# Reading a minibinder interface on NIP7

How can a small helical protein cover exposed hydrocarbon while satisfying the charged and hydrogen-bonding groups scattered around it? That was the problem posed by this site on the 60S ribosome subunit biogenesis protein NIP7 homolog from Strongyloidoidea. All structures and binding changes described here were computed, and none was confirmed by measurement.

Target sequence: MRPLTEQEGILVFSRLKKYIGESLANLLEREDGKYVFRYHNNRVFYATDVLMKAAMNIERKQVLSFGTCVGKFTGSGKFYLKITALNIIAPLAKHKVWLKDKSDIQFTMGNNVLKSHITRMTDGIEVNDGVVVFSRDNIPLGFGICQKSTTAARDAPPTSLIVLRYADIGEYIRCENEIIQ

Starting binder, 94 residues: MSRRRRRRFRISPRRFERRLGFLLNNFLDTYGFPPGSEFEREARQAFKELMKEAKKEYGEKEYTEEEALKILRKFRPILHKIAQRAREEAERRR

In silico complex, binder last:
């Protein structure tokens, strides 16, 4: 595993900032120590600095099965977050959408969020803001890009697209290669 | 379109358990329950019992999408308890 280049860092942090805004600094200096981002095989991983240094000095026996994969670079050089980033962004999410009980299952099947699915949205969401999607009982389910502001969504028809899904926890079941590696 | 490939979903119980184990790990890490804590151990025991019950209910065959989603729904209370316990711990440390 190697450090991110400057350009890679810009892409990764820009994508994270879309969901957590100013709280991005909180990822690097946590209560339990310093955390770092590392590149490996077109993927970006997030772990404590101590663990990363230990892995460099001994061997990478179990590192690939442990740690948080933040996302992946495409062949075109773009970066996208993977569902495994949910544990990083959900605690710091600036914009949130909560689903009705029955609708959370549809989202975890890989469907987008319609107006009729939503029980609550935070104030101040704008078009193209990153949002984290929660169940009614406040379990993070995934994330996506909001297609209407909070105010516009209030008056939208029930079938209106509100959140374009980018990732959901159902991917843990459907997408083995995207999760483990 | 995010629903472009509507394949018949199938997953072995061993692979399914491994995948849900990663989800559990992400939640425990998110809410600050390190390996070795009493609560981390309790959550993993509840997960183990859930997977044992799934094997009894659906057998040793591969799970369909419907079966996997039903198990994921039963997993939700374990995730909720992690989040609830973290909130209680944060309130005590205020």
């Amino acid at each position: 595993m190697r450090p991110l280049t400057e350009q890679e860092g810009i892409l990764v942090f820009s994508r994270l900032k879309k969901y957590i805004g100013e709280s991005l600094a909180n990822l690097l200096e946590r209560e339990d120590g310093k955390y770092v981002f590392r590149y490996h095989n077109n993927r970006v991983f997030y772990a404590t600095d101590v663990l990363m240094k230990a892995a460099m000095n001994i061997e990478r026996k179990q590192v690939l099965s442990f740690g948080t994969c933040v996302g992946k670079f495409t062949g075109s050089g773009k970066f996208y977050l993977k569902i495994t980033a949910l544990n990083i962004i959900a605690p710091l999410a600036k914009h949130k959408v909560w689903l009705k009980d029955k609708s959370d299952i549809q989202f975890t099947m890989g469907n987008n969020v319609l107006k009729s699915h939503i029980t609550r949205m935070t104030d101040g969401i704008e078009v193209n803001d990153g949002v984290v999607v929660f169940s009614r009982d406040n379990i993070p389910l995934g994330f996506g890009i909001c297609q209407k502001s909070t105010t516009a969504a209030r008056d939208a028809p029930p079938t209106s697209l509100i959140v374009l899904r980018y990732a959901d926890i159902g991917e843990y079941i459907r997408c083995e290669n995207e999760i483990i590696q | 379109m995010s629903r472009r490939r509507r394949r018949r979903f199938r997953i072995s119980p061993r692979r399914f358990e491994r995948r849900l184990g990663f989800l559990l790990n992400n939640f425990l890490d998110t809410y600050g329950f390190p390996p070795g804590s009493e609560f981390e151990r309790e959550a993993r025991q509840a997960f183990k019992e859930l997977m044992k019950e799934a094997k009894k209910e659906y057998g040793e065959k591969e799970y369909t999408e419907e079966e996997a989603l039903k198990i994921l729904r039963k997993f939700r209370p374990i995730l909720h308890k992690i989040a609830q316990r973290a909130r209680e711990e944060a309130e005590r440390r205020r």

The binder met the target mainly through its second and fourth helices. Each step was compared with the reference, the best design up to that point. Residues belong to the binder unless identified as the target's.

## Step 1: L69D

L69, in helix 4, packed against target M109. The predicted verdict on L69D was a greatly impaired binder. No reliable pose emerged, probably because a carboxylate is costly to strip of water beside a nonpolar methionine.

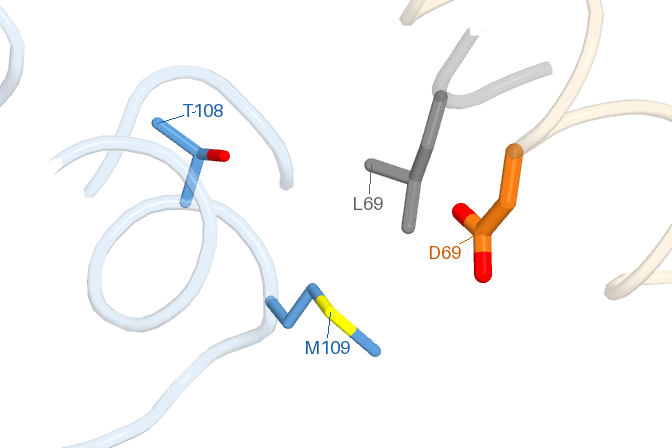
L69D near target T108 and M109, with the old side chain gray, the new one orange and target residues blue. The close-ups each come from a single predicted structure, whose polar contacts are dashed; only those that persist from model to model count as bonds in the text.

## Step 2: E65R

E65, also in helix 4, only grazed target M109. Once E65R was made, the predicted interaction was undermined. The variant could not be placed confidently, and so slight an original contact did not explain why.

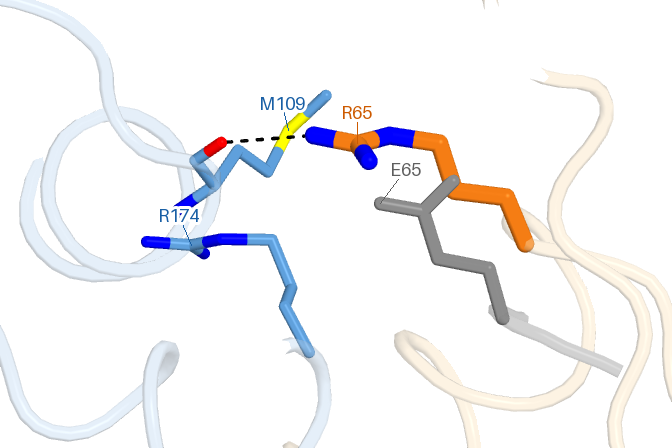
E65R near target M109 and R174.

## Step 3: R15K/R19Y/L23R

In helix 2, R15 and R19 formed salt bridges with target E176, while R19 and L23 lay against target Y172. The combination was predicted to be strongly unfavorable, with no dependable pose. Losing an ion pair and putting charge at a nonpolar contact were both plausible causes.

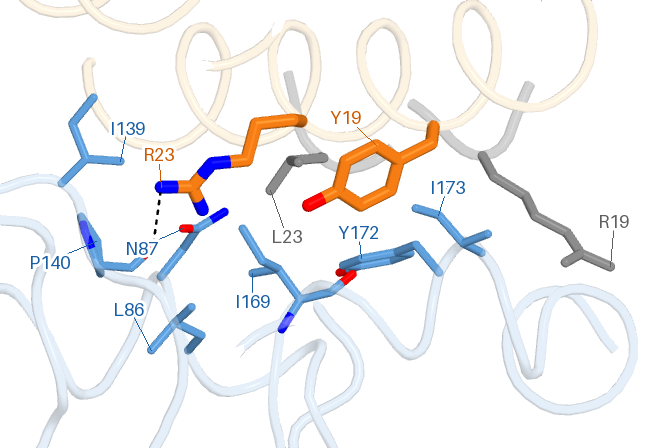
R19Y and L23R near target P140, I169, Y172 and I173.

## Step 4: R19K

Besides its salt bridge, R19 packed against target Y172, I173 and E176 and hydrogen-bonded to the backbone of target I173. R19K gave a much looser predicted binder than the reference, without a credible pose. Lysine kept the charge, so arginine's reach and its flat guanidinium group, which can donate several hydrogen bonds at once, probably mattered.

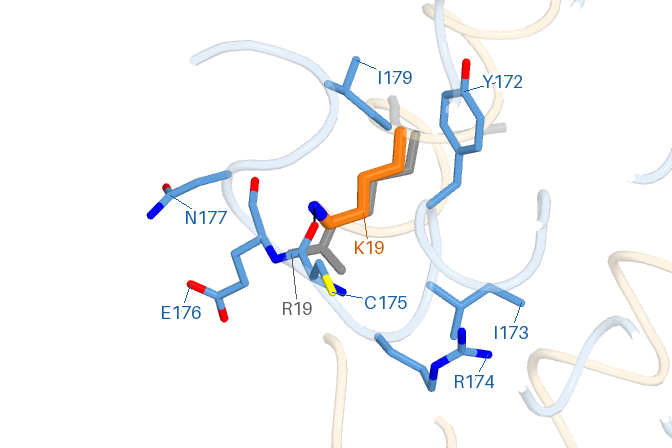
R19K near target Y172, I173 and E176.

## Step 5: F16Y

F16, in helix 2, rested on target I173. F16Y was judged an impaired binder in the prediction, and its placement was uncertain. The added hydroxyl may have lacked a partner in these nonpolar surroundings.

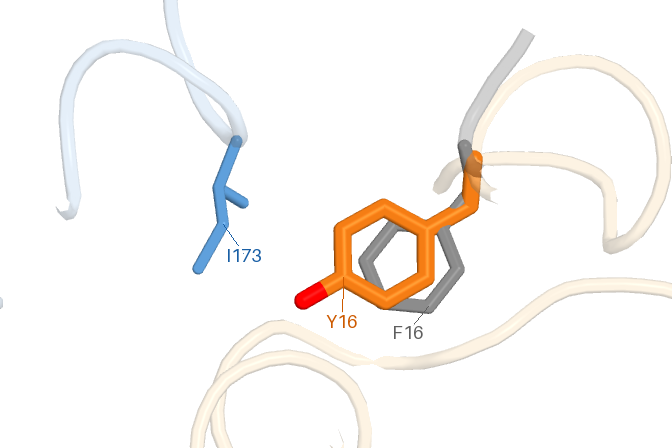
F16Y beside target I173.

## Step 6: N26H

N26, in helix 2, lightly brushed target T84, N87 and Y172. With N26H in place, the modelled interaction weakened. No trustworthy pose was found; an imidazole ring may have fitted this spot less well than a small amide.

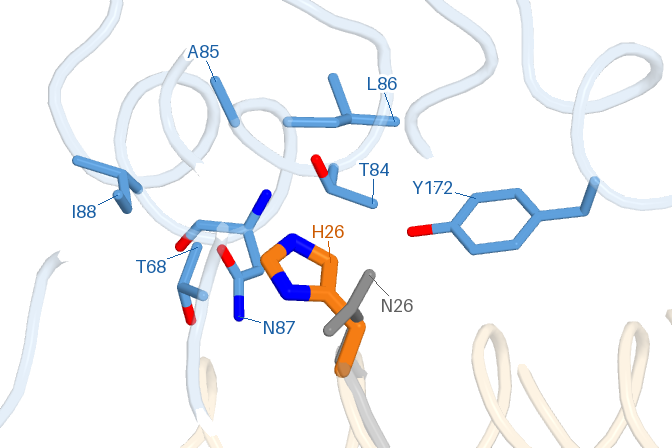
N26H laid onto the earlier design's pose, near target T84, N87 and Y172.

## Step 7: R73I

R73, in helix 4, made only marginal contact with target I105. R73I was predicted to be strongly favorable and became the reference. The pose shifted, and I73 packed against target D104, I105 and T108. L69 also reached target I105, while P77 and H80 gained contacts with target I139 and P140, respectively. A compact hydrophobic side chain apparently let helix 4 seat better than a long, charged one had.

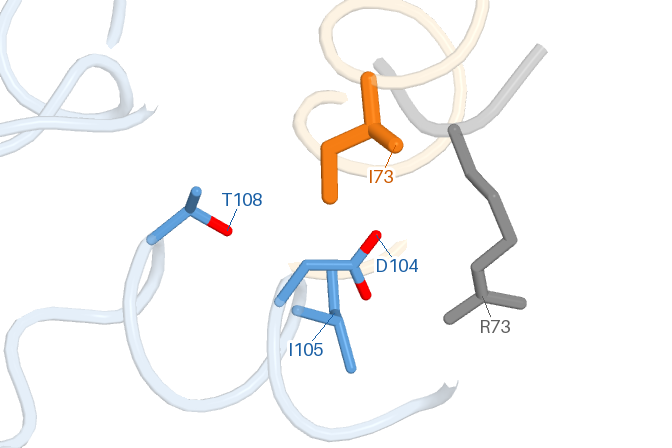
R73I beside target D104, I105 and T108.

## Step 8: T30S/A43R/L72I

T30, in helix 2, hydrogen-bonded to target R30 and T68 and packed against target N87 and I88. A43, in helix 3, had no lasting target contact, and L72, in helix 4, touched target I169. The variant was a looser predicted binder than the reference. S30 lost target T68 and I88, I72 touched target I173 in place of I169, and R43 stayed uninvolved. Threonine's missing methyl group or the altered branching at position 72 could have been responsible.

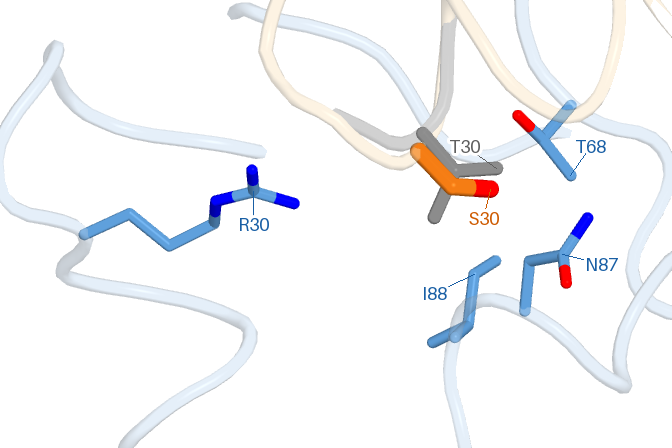
T30S near target R30, T68, N87 and I88.

## Step 9: E65Y/L69V/L72F

In the reference, E65 formed a salt bridge with target R174, L69 covered target I105, T108 and M109, and L72 met target I169. The computed verdict was a severely impaired binder. The pose shifted, and although Y65 and F72 made additional contacts, V69 scarcely reached the target and R76 lost its hydrogen bond to target N87. Two larger rings flanking a shortened side chain may have unseated helix 4.

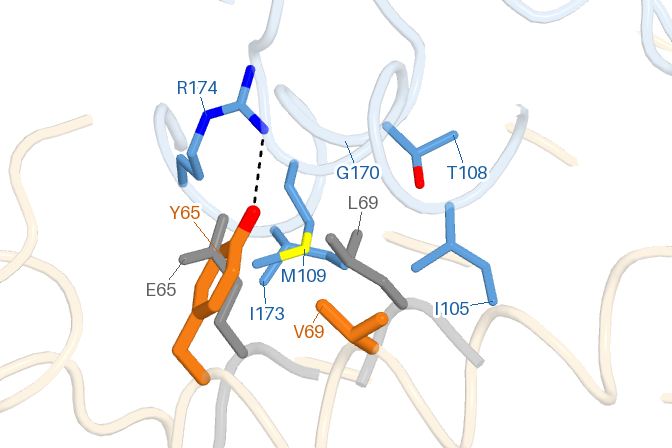
E65Y and L69V near target I105, T108, M109, I173 and R174.

## Step 10: F16L/F22A/N26H

F16 sat on target I173, F22 spanned target Y172, I179 and I180, and N26 skimmed the surface around target N87. Once these substitutions were made, the predicted interaction was badly undermined. L16 kept its contact, A22 had no consistent partner, and H26 only grazed target G67. Removing the F22 ring probably uncovered a hydrophobic patch, though N26H had already been unfavorable alone.

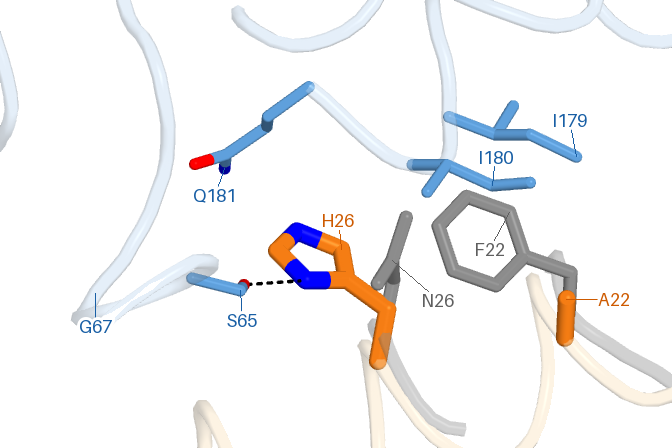
N26H and F22A, with the old binder laid onto the new pose, near target G67, I179 and I180.

## Step 11: F27Y

F27, in helix 2, was barely in contact with target N87. F27Y was favorable for predicted binding and was carried forward. Y27 packed against target N87, and N26 gained hydrogen bonds to that residue and the backbone of target T84, although T30 and L69 lost some contacts. The more polar ring may have suited this polar neighborhood, but its hydroxyl showed no hydrogen bond to the target.

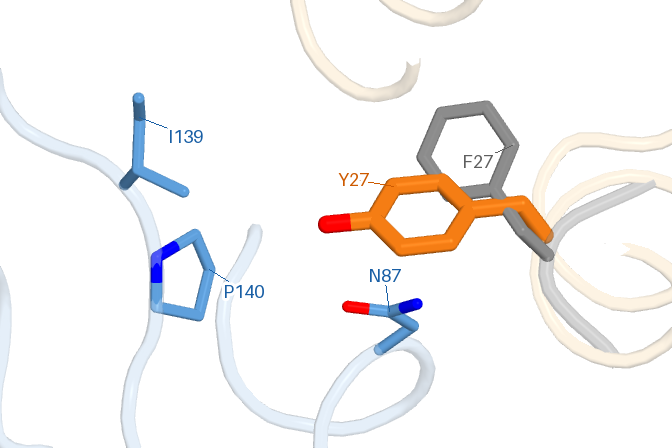
F27Y near target N87, I139 and P140.

## Step 12: L23M/D29Q/E65K

L23 packed against target Y172, D29 brushed target Y35, G67 and T68, and E65 paired with target R174. This set produced a tighter predicted binder and became the reference. M23 kept target Y172, Q29 packed against target G67, and K65 still touched target R174 without the salt bridge. L20 gained contact with target I173. Better packing along helix 2 may have helped, but no single substitution could be credited.

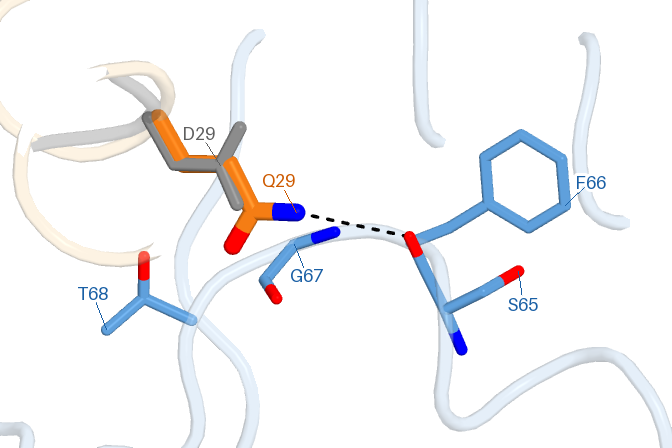
D29Q near target G67 and T68.

## Step 13: L20V/A68G/I73Y

L20 packed against target I173, A68 grazed the same residue, and I73 lay against target D104 and T108. The prediction indicated an impaired binder. V20 and G68 hardly reached the target, while Y73 hydrogen-bonded to target D104. R76 traded its hydrogen bonds to target N87 and P140 for salt bridges with target D104 and D137. The new polar contacts apparently did not repay what was lost, and glycine may also have destabilized helix 4.

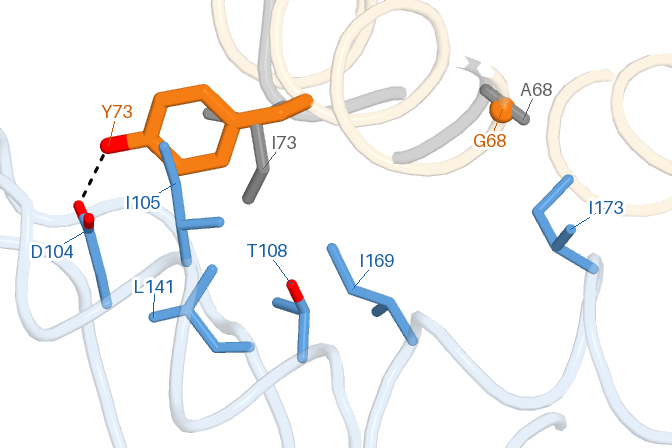
I73Y and A68G near target D104, I105, T108 and I173.

## Step 14: Y31L/G32V/R76W

Y31 packed against target N87, and the loop residue G32 skimmed target R30, D32 and Y35. R76 lay against target I139 and I169 and hydrogen-bonded to target N87 and the backbone of target P140. After the substitutions, the modelled interaction was weaker. V32 reached target D32, and W76 kept most of arginine's contacts, but L31, W76 and N26 all lost interactions with target N87. That shared loss was a plausible cause.

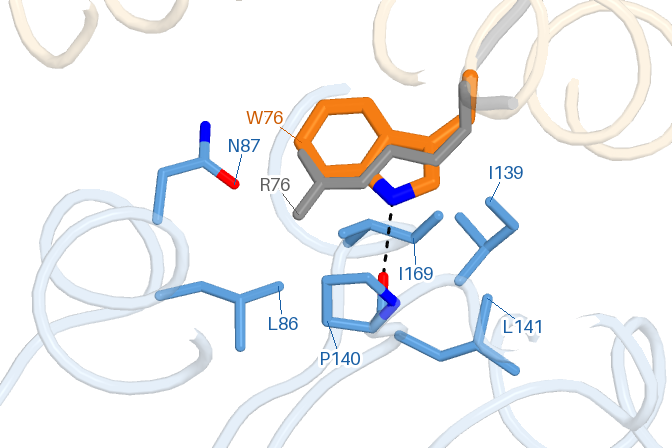
R76W near target N87, I139, P140 and I169.

## Step 15: Y27A/I73L/R76Q

Y27 and R76 both engaged target N87, and I73 touched target D104 and T108. The combination was computed to be unfavorable. Q76 kept arginine's contacts and L73 still packed against the target, but A27 lost touch. The pose shifted, costing R19 its packing on target Y172 and I173. Removing the tyrosine ring may have loosened helix 2, though its effect was not isolated.

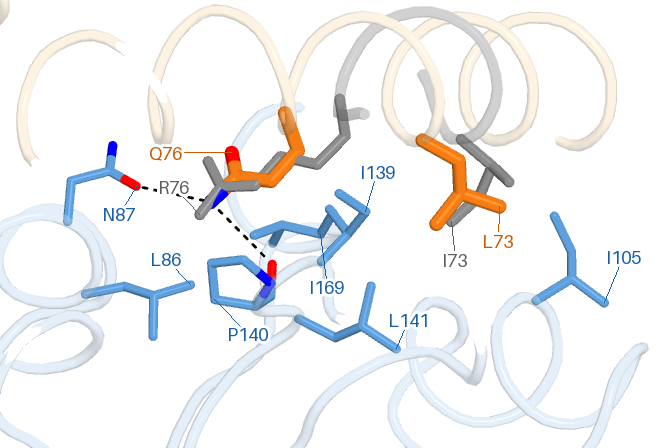
R76Q and I73L near target N87, I105, I139, P140 and I169.

## Step 16: R19E/R76K/E91Y

R19 paired with target E176, R76 linked target N87 and P140, and E91, in helix 4, touched target E31. The result was a far looser predicted binder, with no reliable pose. Glutamate at position 19 would have faced a like charge and lacked arginine's hydrogen-bond donors, although the other substitutions may have contributed.

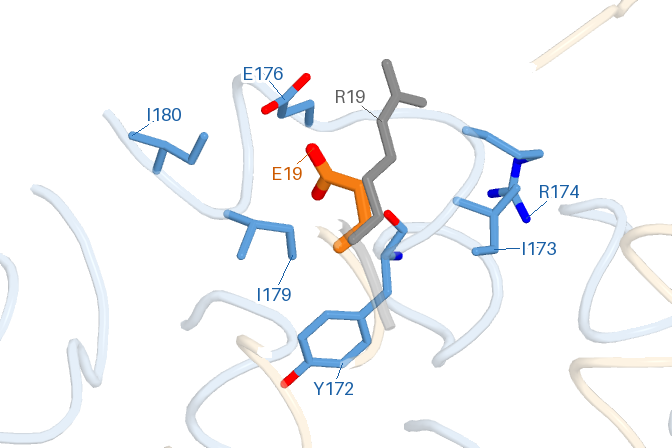
R19E laid onto the earlier design's pose, near target Y172, I173 and E176.

## What this target wants from a binder

The best design came from step 12 and carried L23M/F27Y/D29Q/E65K/R73I. It was predicted to bind far better than the start, with a confidently modelled interface.

Final sequence: MSRRRRRRFRISPRRFERRLGFMLNNYLQTYGFPPGSEFEREARQAFKELMKEAKKEYGEKEYTKEEALKILIKFRPILHKIAQRAREEAERRR

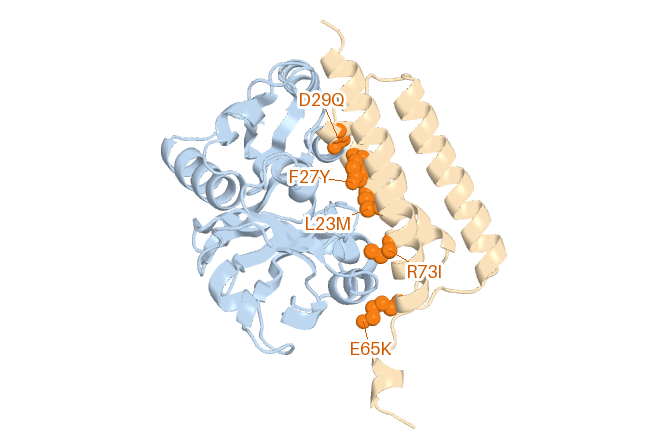
The whole final complex, with the target pale blue, the binder pale orange and side chains that differ from the start as orange spheres.

The predictions favored hydrophobic cover over target Y172, I173, I179 and I180, supplied by F16, L20, F22 and M23. Beside it, they favored arginine at position 19, pairing with target E176 and bonding to the target backbone. On helix 4, they favored aliphatic side chains at positions 69, 72 and 73, with R73I giving the largest gain from a single substitution. Around target N87, they favored polar side chains that could pack or hydrogen-bond: N26, Y27, T30, Y31 and R76. Much of the evidence for individual positions came from combined substitutions and was therefore less certain.

The predictions argued against charge at position 69, an added hydroxyl at 16, histidine at 26 and even lysine at 19. Variants that shortened nonpolar contact residues also fared poorly, and extra salt bridges did not guarantee better predicted binding.